The starting design is a 94-residue helical minibinder against an HTH hxlR-type domain-containing protein.

Target sequence: MADHGEAICRQVDDGMTRVFELFGKRWTGLIVATLMPGPVHFADLRRAIPGISERMLSDRLMELASTGLLIREVDAGPPLRVSYRLTEAGLALESALKELGRWAETYLADGGQCPDRFRK

Starting design: GVVDDTKDHIRLYEINLEMYRQAYREEKSPEKRRLLKQAIKITQRIIKHLKRLLEMYIADDGRYDAEIRRLENAVSRLIEELDETVAKLKRASQ

Folding the sequences together gives this model.
């Protein structure tokens, strides 16, 4: 017999589930993108992402570190500073993010749904 | 999380403060002494604000959200000022 429902849970591939558990959270993609060029101090990282609170930044960085995508370090200074850098695994995301960026340029340009003729 | 991170940041700035104080005591150049004194003052202000932020993060009370944001922005500005002062110190050492 049917297993009790009109709502059937569709299975999502494990890899894709992990991707969206991580990148479906606000700020995660911007943090990774900001770290692509190289290590960034905590204060500079917060400054580069307008609107993020320290609590949110700390939480996202801990998550990314726990997945092995970035490392928290203390720079030798002076001044001694907390900095973050992507691991090899984190840097490997660059090609995937570039493909998403190209896709967005093609299909999501400038809100994507509001032609110029709707502006007054 | 943010409580532990803030505790770590306070500890690091307290170490930095002592490092600047030691450098100031040993420095002969009037220009470098002035810059070190400035770094000491900025670092003290950062520590004071971080300790207040720590209290509010621990309380985790929505009433403090506006004050938290104001102090976070003030700390961010002070860190920029410290960075500028350190850059001047590095140039003065050449």

Binder helix 1 runs from the target's helical Glu54, Arg55 and Ser58, across strands bearing Arg72, Val74 and Val82, to the loop containing Pro78, Pro79 and Leu80. Helix 3 faces the target's Ala43, Arg46, Arg47 and Arg81. All structures and binding outcomes here are computed predictions, not measurements. Each round is compared with the parent sequence, the best design so far.

Binder Arg69 sits near the like-charged target Arg46, while binder Glu72 forms a salt bridge with it. Should R69H with E72H be considered a gain-of-binding variant?

Result: No, it is predicted to lose much of its binding. No reliable pose emerges. Losing the salt bridge may be responsible, but neither replacement is tested alone.

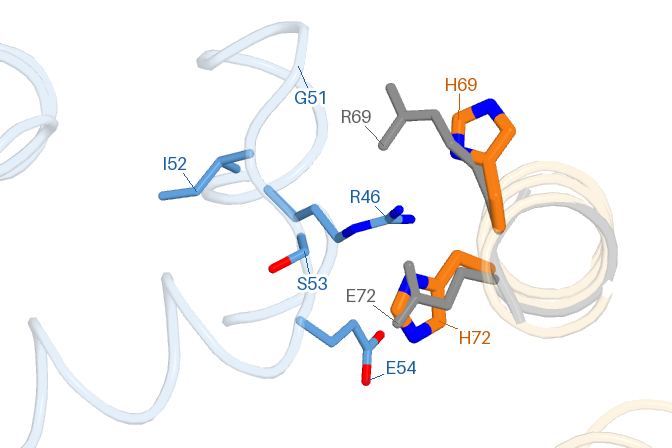
R69H and E72H on the parent's pose near target Arg46 and Glu54, with old side chains gray, new ones orange and target residues blue. These views use one predicted model apiece and draw its polar contacts as dashes; the discussion ignores those that don't recur across predictions.

Binder Asn16 rests against target Pro79 and Leu80 and hydrogen-bonds to the Leu80 backbone. Does N16S enhance binding?

Result: Yes, predicted binding improves greatly, and N16S is carried forward. Serine keeps the hydrogen bond and the Pro79 contact, and binder Leu82 now reaches Pro79 too. A smaller side chain probably lets the loop settle closer.

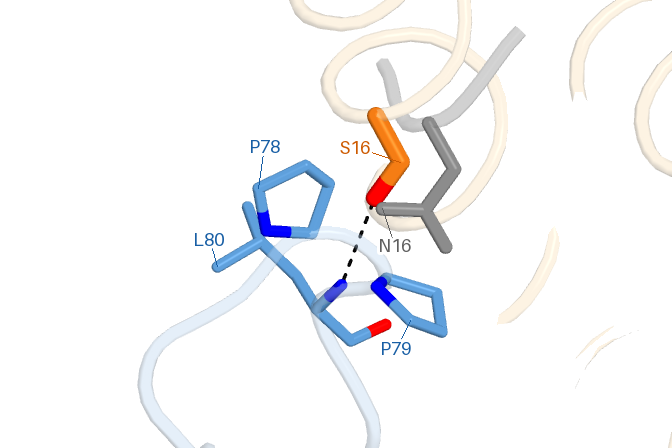
N16S beside target Pro78, Pro79 and Leu80.

Binder Asp5 hydrogen-bonds to target Ser58, Glu72 pairs with target Arg46, and Leu82 touches target Pro79. Is the D5L, E72Y and L82A variant going to bind worse?

Result: Yes, far worse in the prediction, with no dependable placement. Removing two polar anchors and trimming a nonpolar contact could each contribute.

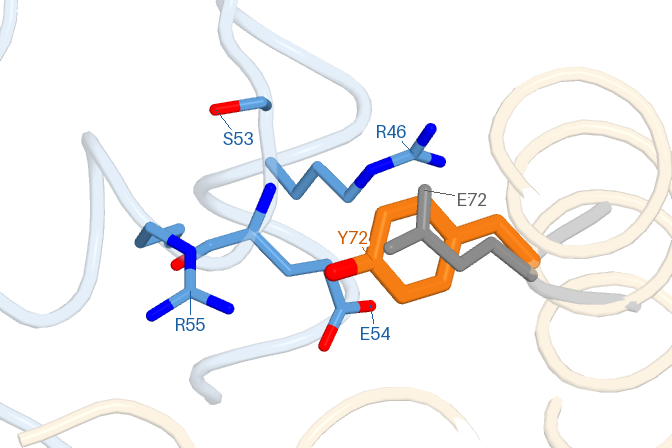
E72Y on the parent's pose near target Arg46, Glu54 and Arg55.

Binder Met19, on helix 1, lies against target Pro78. Should M19Q count as a gain of binding?

Result: No, predicted binding falls sharply, and the pose becomes uncertain. Glutamine is similar in length but polar, which suggests that the proline ring needs a nonpolar partner.

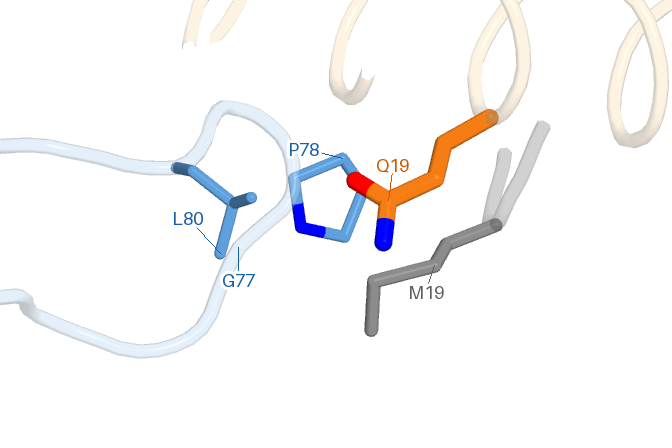
M19Q beside target Gly77, Pro78 and Leu80.

Binder Glu80, on helix 3, lies along target Arg47 and forms a salt bridge with it. Does E80D enhance binding?

Result: No, predicted binding is essentially unaltered, and the parent sequence stays. Aspartate keeps the bridge but loses the packing, while binder Tyr57 gains a hydrogen bond to target Glu54. The extra length seems dispensable.

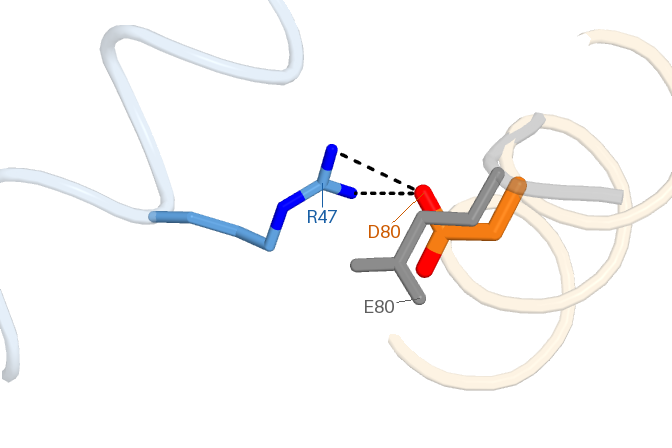
E80D beside target Arg47.

Binder Ser16 touches target Pro79 and hydrogen-bonds to the target's Leu80 backbone. Is S16I going to bind worse?

Result: Yes, it is predicted to bind far worse, without a trustworthy pose. Isoleucine cannot make the side-chain hydrogen bond available to serine and asparagine, and its branched bulk probably crowds the loop.

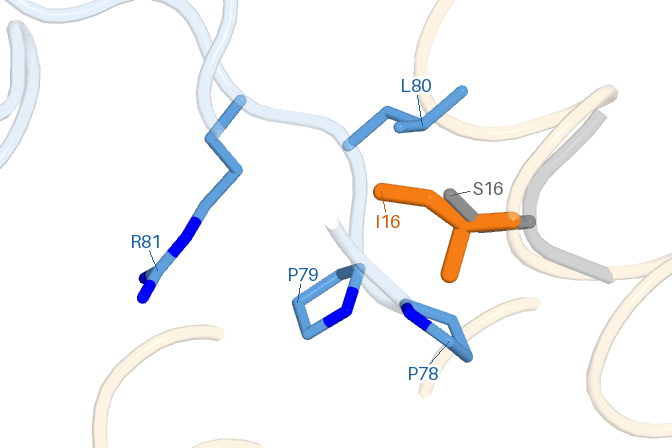
S16I on the parent's pose near target Pro79 and Leu80.

On binder helix 3, Ile79 contacts target Ala43, and Val86 grazes target Pro78 and Pro79. Should I79S with V86K be considered a gain-of-binding variant?

Result: No, the computed loss is large. The binder adopts a different pose, with Ser79 against target Pro79 and Lys86 lacking a steady partner. One or both nonpolar residues may help position the helix.

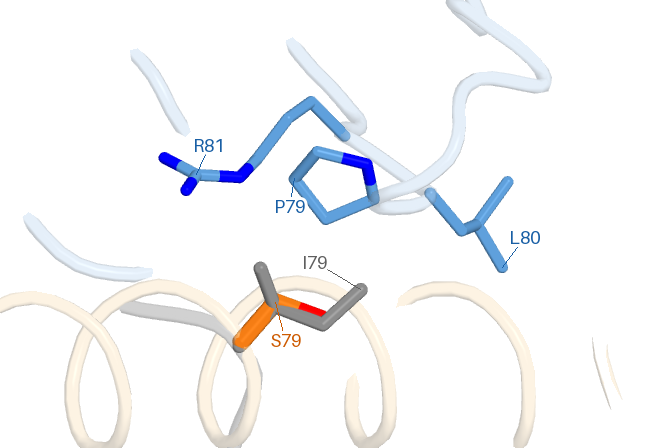
I79S near target Pro79, Leu80 and Arg81, with the old binder laid onto the new pose.

Binder His9 sits against target Phe42 and Val82. Does H9R enhance binding?

Result: No, modelled binding is about the same, so His9 stays. Arginine keeps the Phe42 contact and trades Val82 for a salt bridge with target Glu54. Binder Tyr57 and Asn73 also gain hydrogen bonds, so the gains may just offset the lost packing.

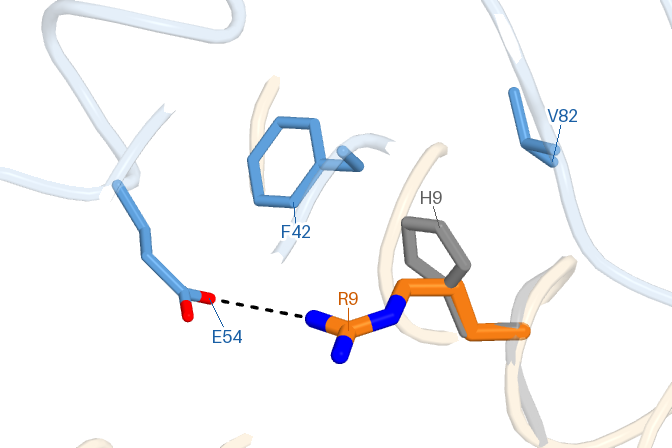
H9R among target Phe42, Glu54 and Val82.

Binder Asp8 pairs with target Arg72, while binder Ser76 and Glu80 hold target Arg47 by hydrogen bonding and a salt bridge. Is the D8Y, S76L and E80D variant going to bind worse?

Result: No, it is predicted to bind better and becomes the parent sequence. Tyr8 covers target Arg72, Val74 and Val82, and binder Asp5 takes over the Arg72 bridge. Leu76 lies against target Ala43 and Arg47, and Asp80 retains its bridge. Since E80D alone is neutral, added packing at position 8, 76 or both probably helps.

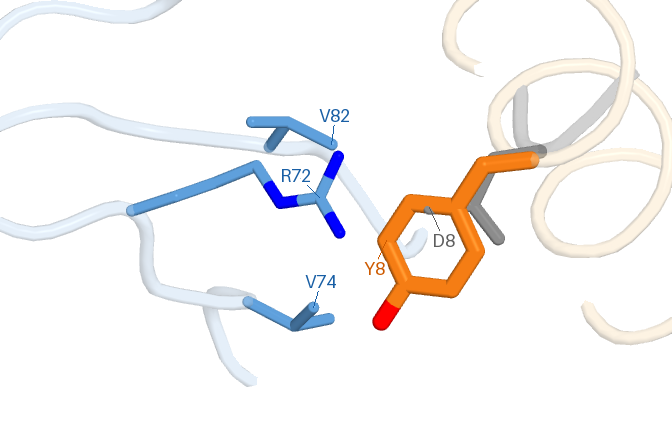
D8Y beside target Arg72, Val74 and Val82.

Binder Tyr8 covers that strand patch, whereas Leu50 on binder helix 2 has no lasting target contact. Should Y8I with L50K count as a gain of binding?

Result: Yes, it gains predicted binding, and both replacements are kept. Ile8 only brushes target Arg72 and Val82, but Lys50 forms a salt bridge with target Glu54. Binder Glu72 and Asn73 add contacts with target Arg46. The new charge pair is a plausible cause, though it is not isolated.

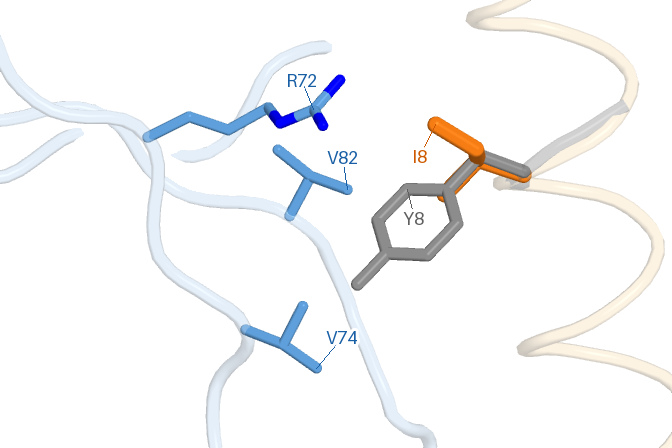
Y8I beside target Arg72, Val74 and Val82.

On binder helix 1, His9 touches target Phe42 and Val82, Leu12 touches target Val74, Leu80 and Arg81, and Tyr13 also meets Arg81. Does combining H9L, L12F and Y13V enhance binding?

Result: No, it greatly reduces predicted binding. Leu9 loses Phe42, Phe12 exchanges Arg81 for Val82, and Val13 has no steady contact. Binder Val2 and Glu72 also lose packing. This face seems to need particular shapes as well as hydrophobicity.

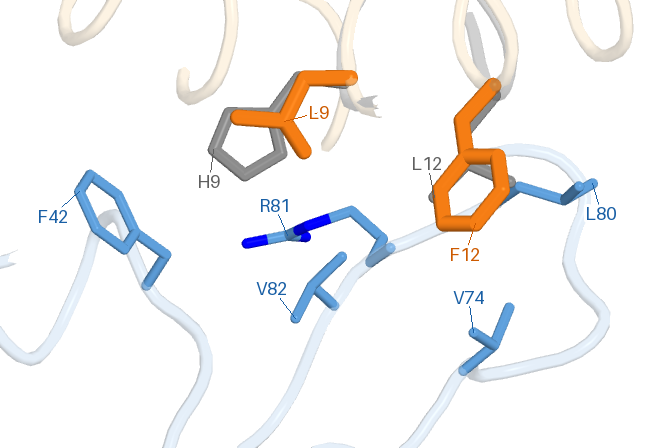
H9L and L12F among target Phe42, Val74, Leu80 and Val82.

Binder Asp5 engages target Ser58 and Arg72, and binder Asp83 pairs with target Arg81. Is D5A with D83L going to bind worse?

Result: Yes, it is expected to bind worse. Ala5 only grazes Ser58, and Leu83 rests on target Pro79 and Arg81, while binder Ser16 and Met19 lose packing against the loop. The new nonpolar contacts apparently cannot replace the salt bridges.

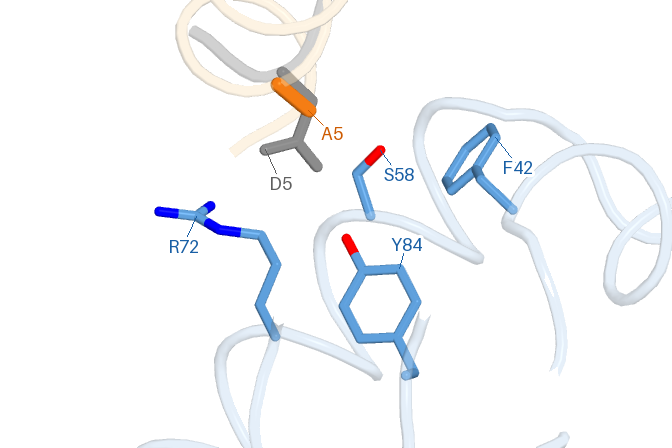
D5A near target Phe42, Ser58, Arg72 and Tyr84.

Binder Tyr20 leans on target Pro78, and binder Asp80 pairs with target Arg47. Should Y20N with D80P be considered a gain-of-binding variant?

Result: No, the predicted effect is neutral, and neither is kept. The bridge goes, as do the loop contacts of binder positions 19 and 20. New contacts from binder Tyr13 to target Pro79 and binder Leu76 to target Arg46 may compensate, although proline usually strains a helix.

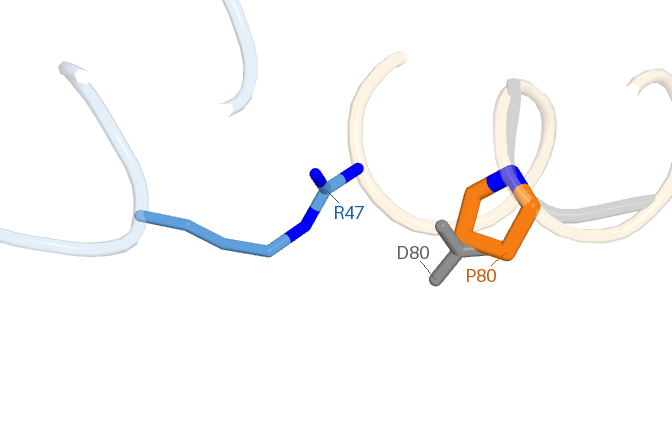
D80P beside target Arg47.

Binder Lys50 and Asp83 form salt bridges with target Glu54 and Arg81, respectively. Does K50Q with D83F enhance binding?

Result: No, computed binding drops steeply. Gln50 finds no steady partner, and Phe83 lies against target Pro79 and Arg81. Losing the charge pairs is the likely cost, though their shares cannot be separated.

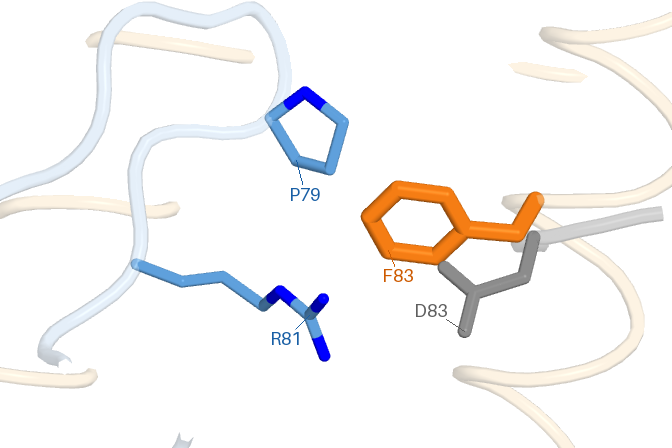
D83F beside target Pro79 and Arg81.

Binder Asp5 holds target Ser58 and Arg72, Ile15 skims target Leu80, and Ile79 skims target Ala43 and Arg81. Is the D5M, I15V and I79T variant going to bind worse?

Result: Yes, predicted binding is worse. Met5 makes only glancing contacts, Val15 settles against Leu80, and Thr79 remains peripheral. The loss of Asp5's polar interactions is a reasonable suspect.

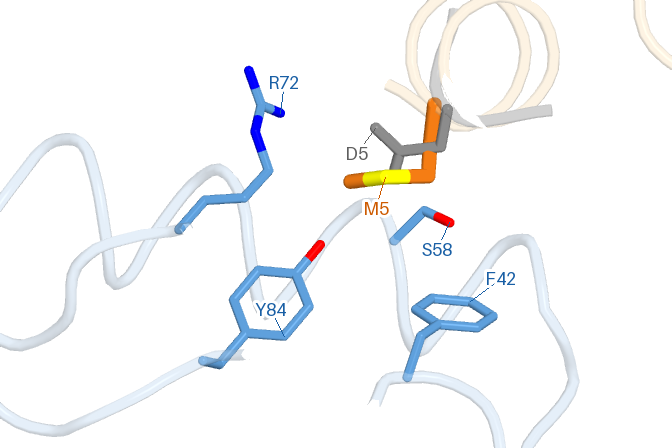
D5M near target Phe42, Ser58, Arg72 and Tyr84.

Asp60, in a binder loop, pairs with target Arg55, as binder Asp80 does with target Arg47. Should D60A with D80G count as a gain of binding?

Result: No, predicted binding is about equal, and the parent sequence stays. Both bridges vanish, while binder Leu76 and Ile79 gain packing on target Arg46 and Ala43, respectively. These bridges appear optional.

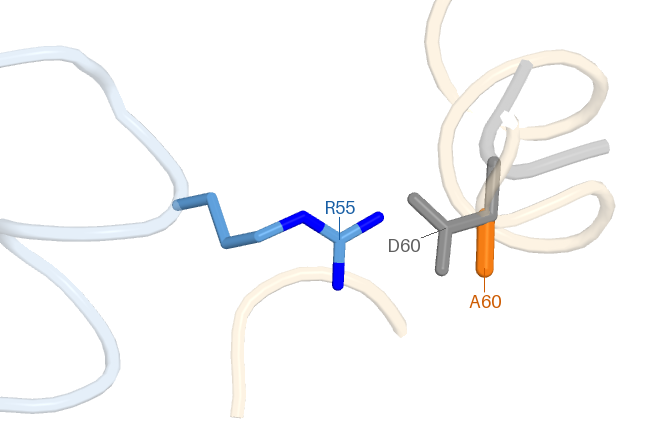
D60A beside target Arg55.

The best design overall comes from round 10 and carries D8I, N16S, L50K, S76L and E80D. It is predicted to bind far better than the start, with a confidently modelled interface.

Final design: GVVDDTKIHIRLYEISLEMYRQAYREEKSPEKRRLLKQAIKITQRIIKHKKRLLEMYIADDGRYDAEIRRLENAVLRLIDELDETVAKLKRASQ

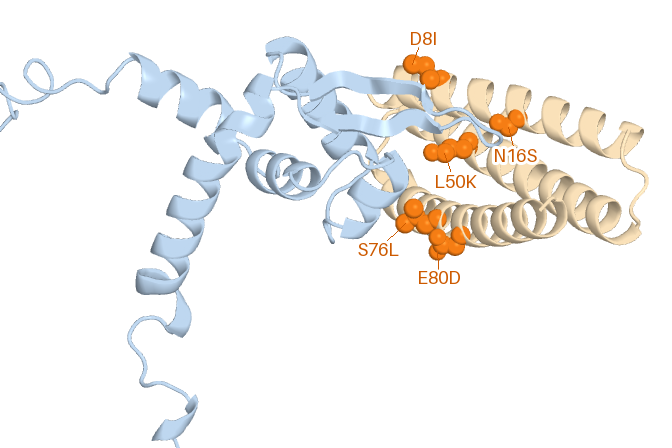
The final complex, with the target pale blue, the binder pale orange and side chains that differ from the start as orange spheres.

What does this target want from a binder? The predictions most clearly favor a small hydrogen-bonding serine at binder position 16 and a nonpolar methionine at 19, facing the target's Pro78 to Leu80 loop. Combined replacements suggest keeping binder His9, Leu12 and Tyr13 for their fit, with aliphatic side chains at 8, 76 and 79.

They also favor charge pairs from binder Asp5, Lys50, Glu72 and Asp83 to target Arg72, Glu54, Arg46 and Arg81, respectively, though none is tested alone. Binder positions 60 and 80 tolerate losing their charge, and position 9 accepts arginine. The predictions disfavor branched bulk at 16, a polar amide at 19, and variants that trade the acids at 5, 72 or 83 for hydrophobic side chains.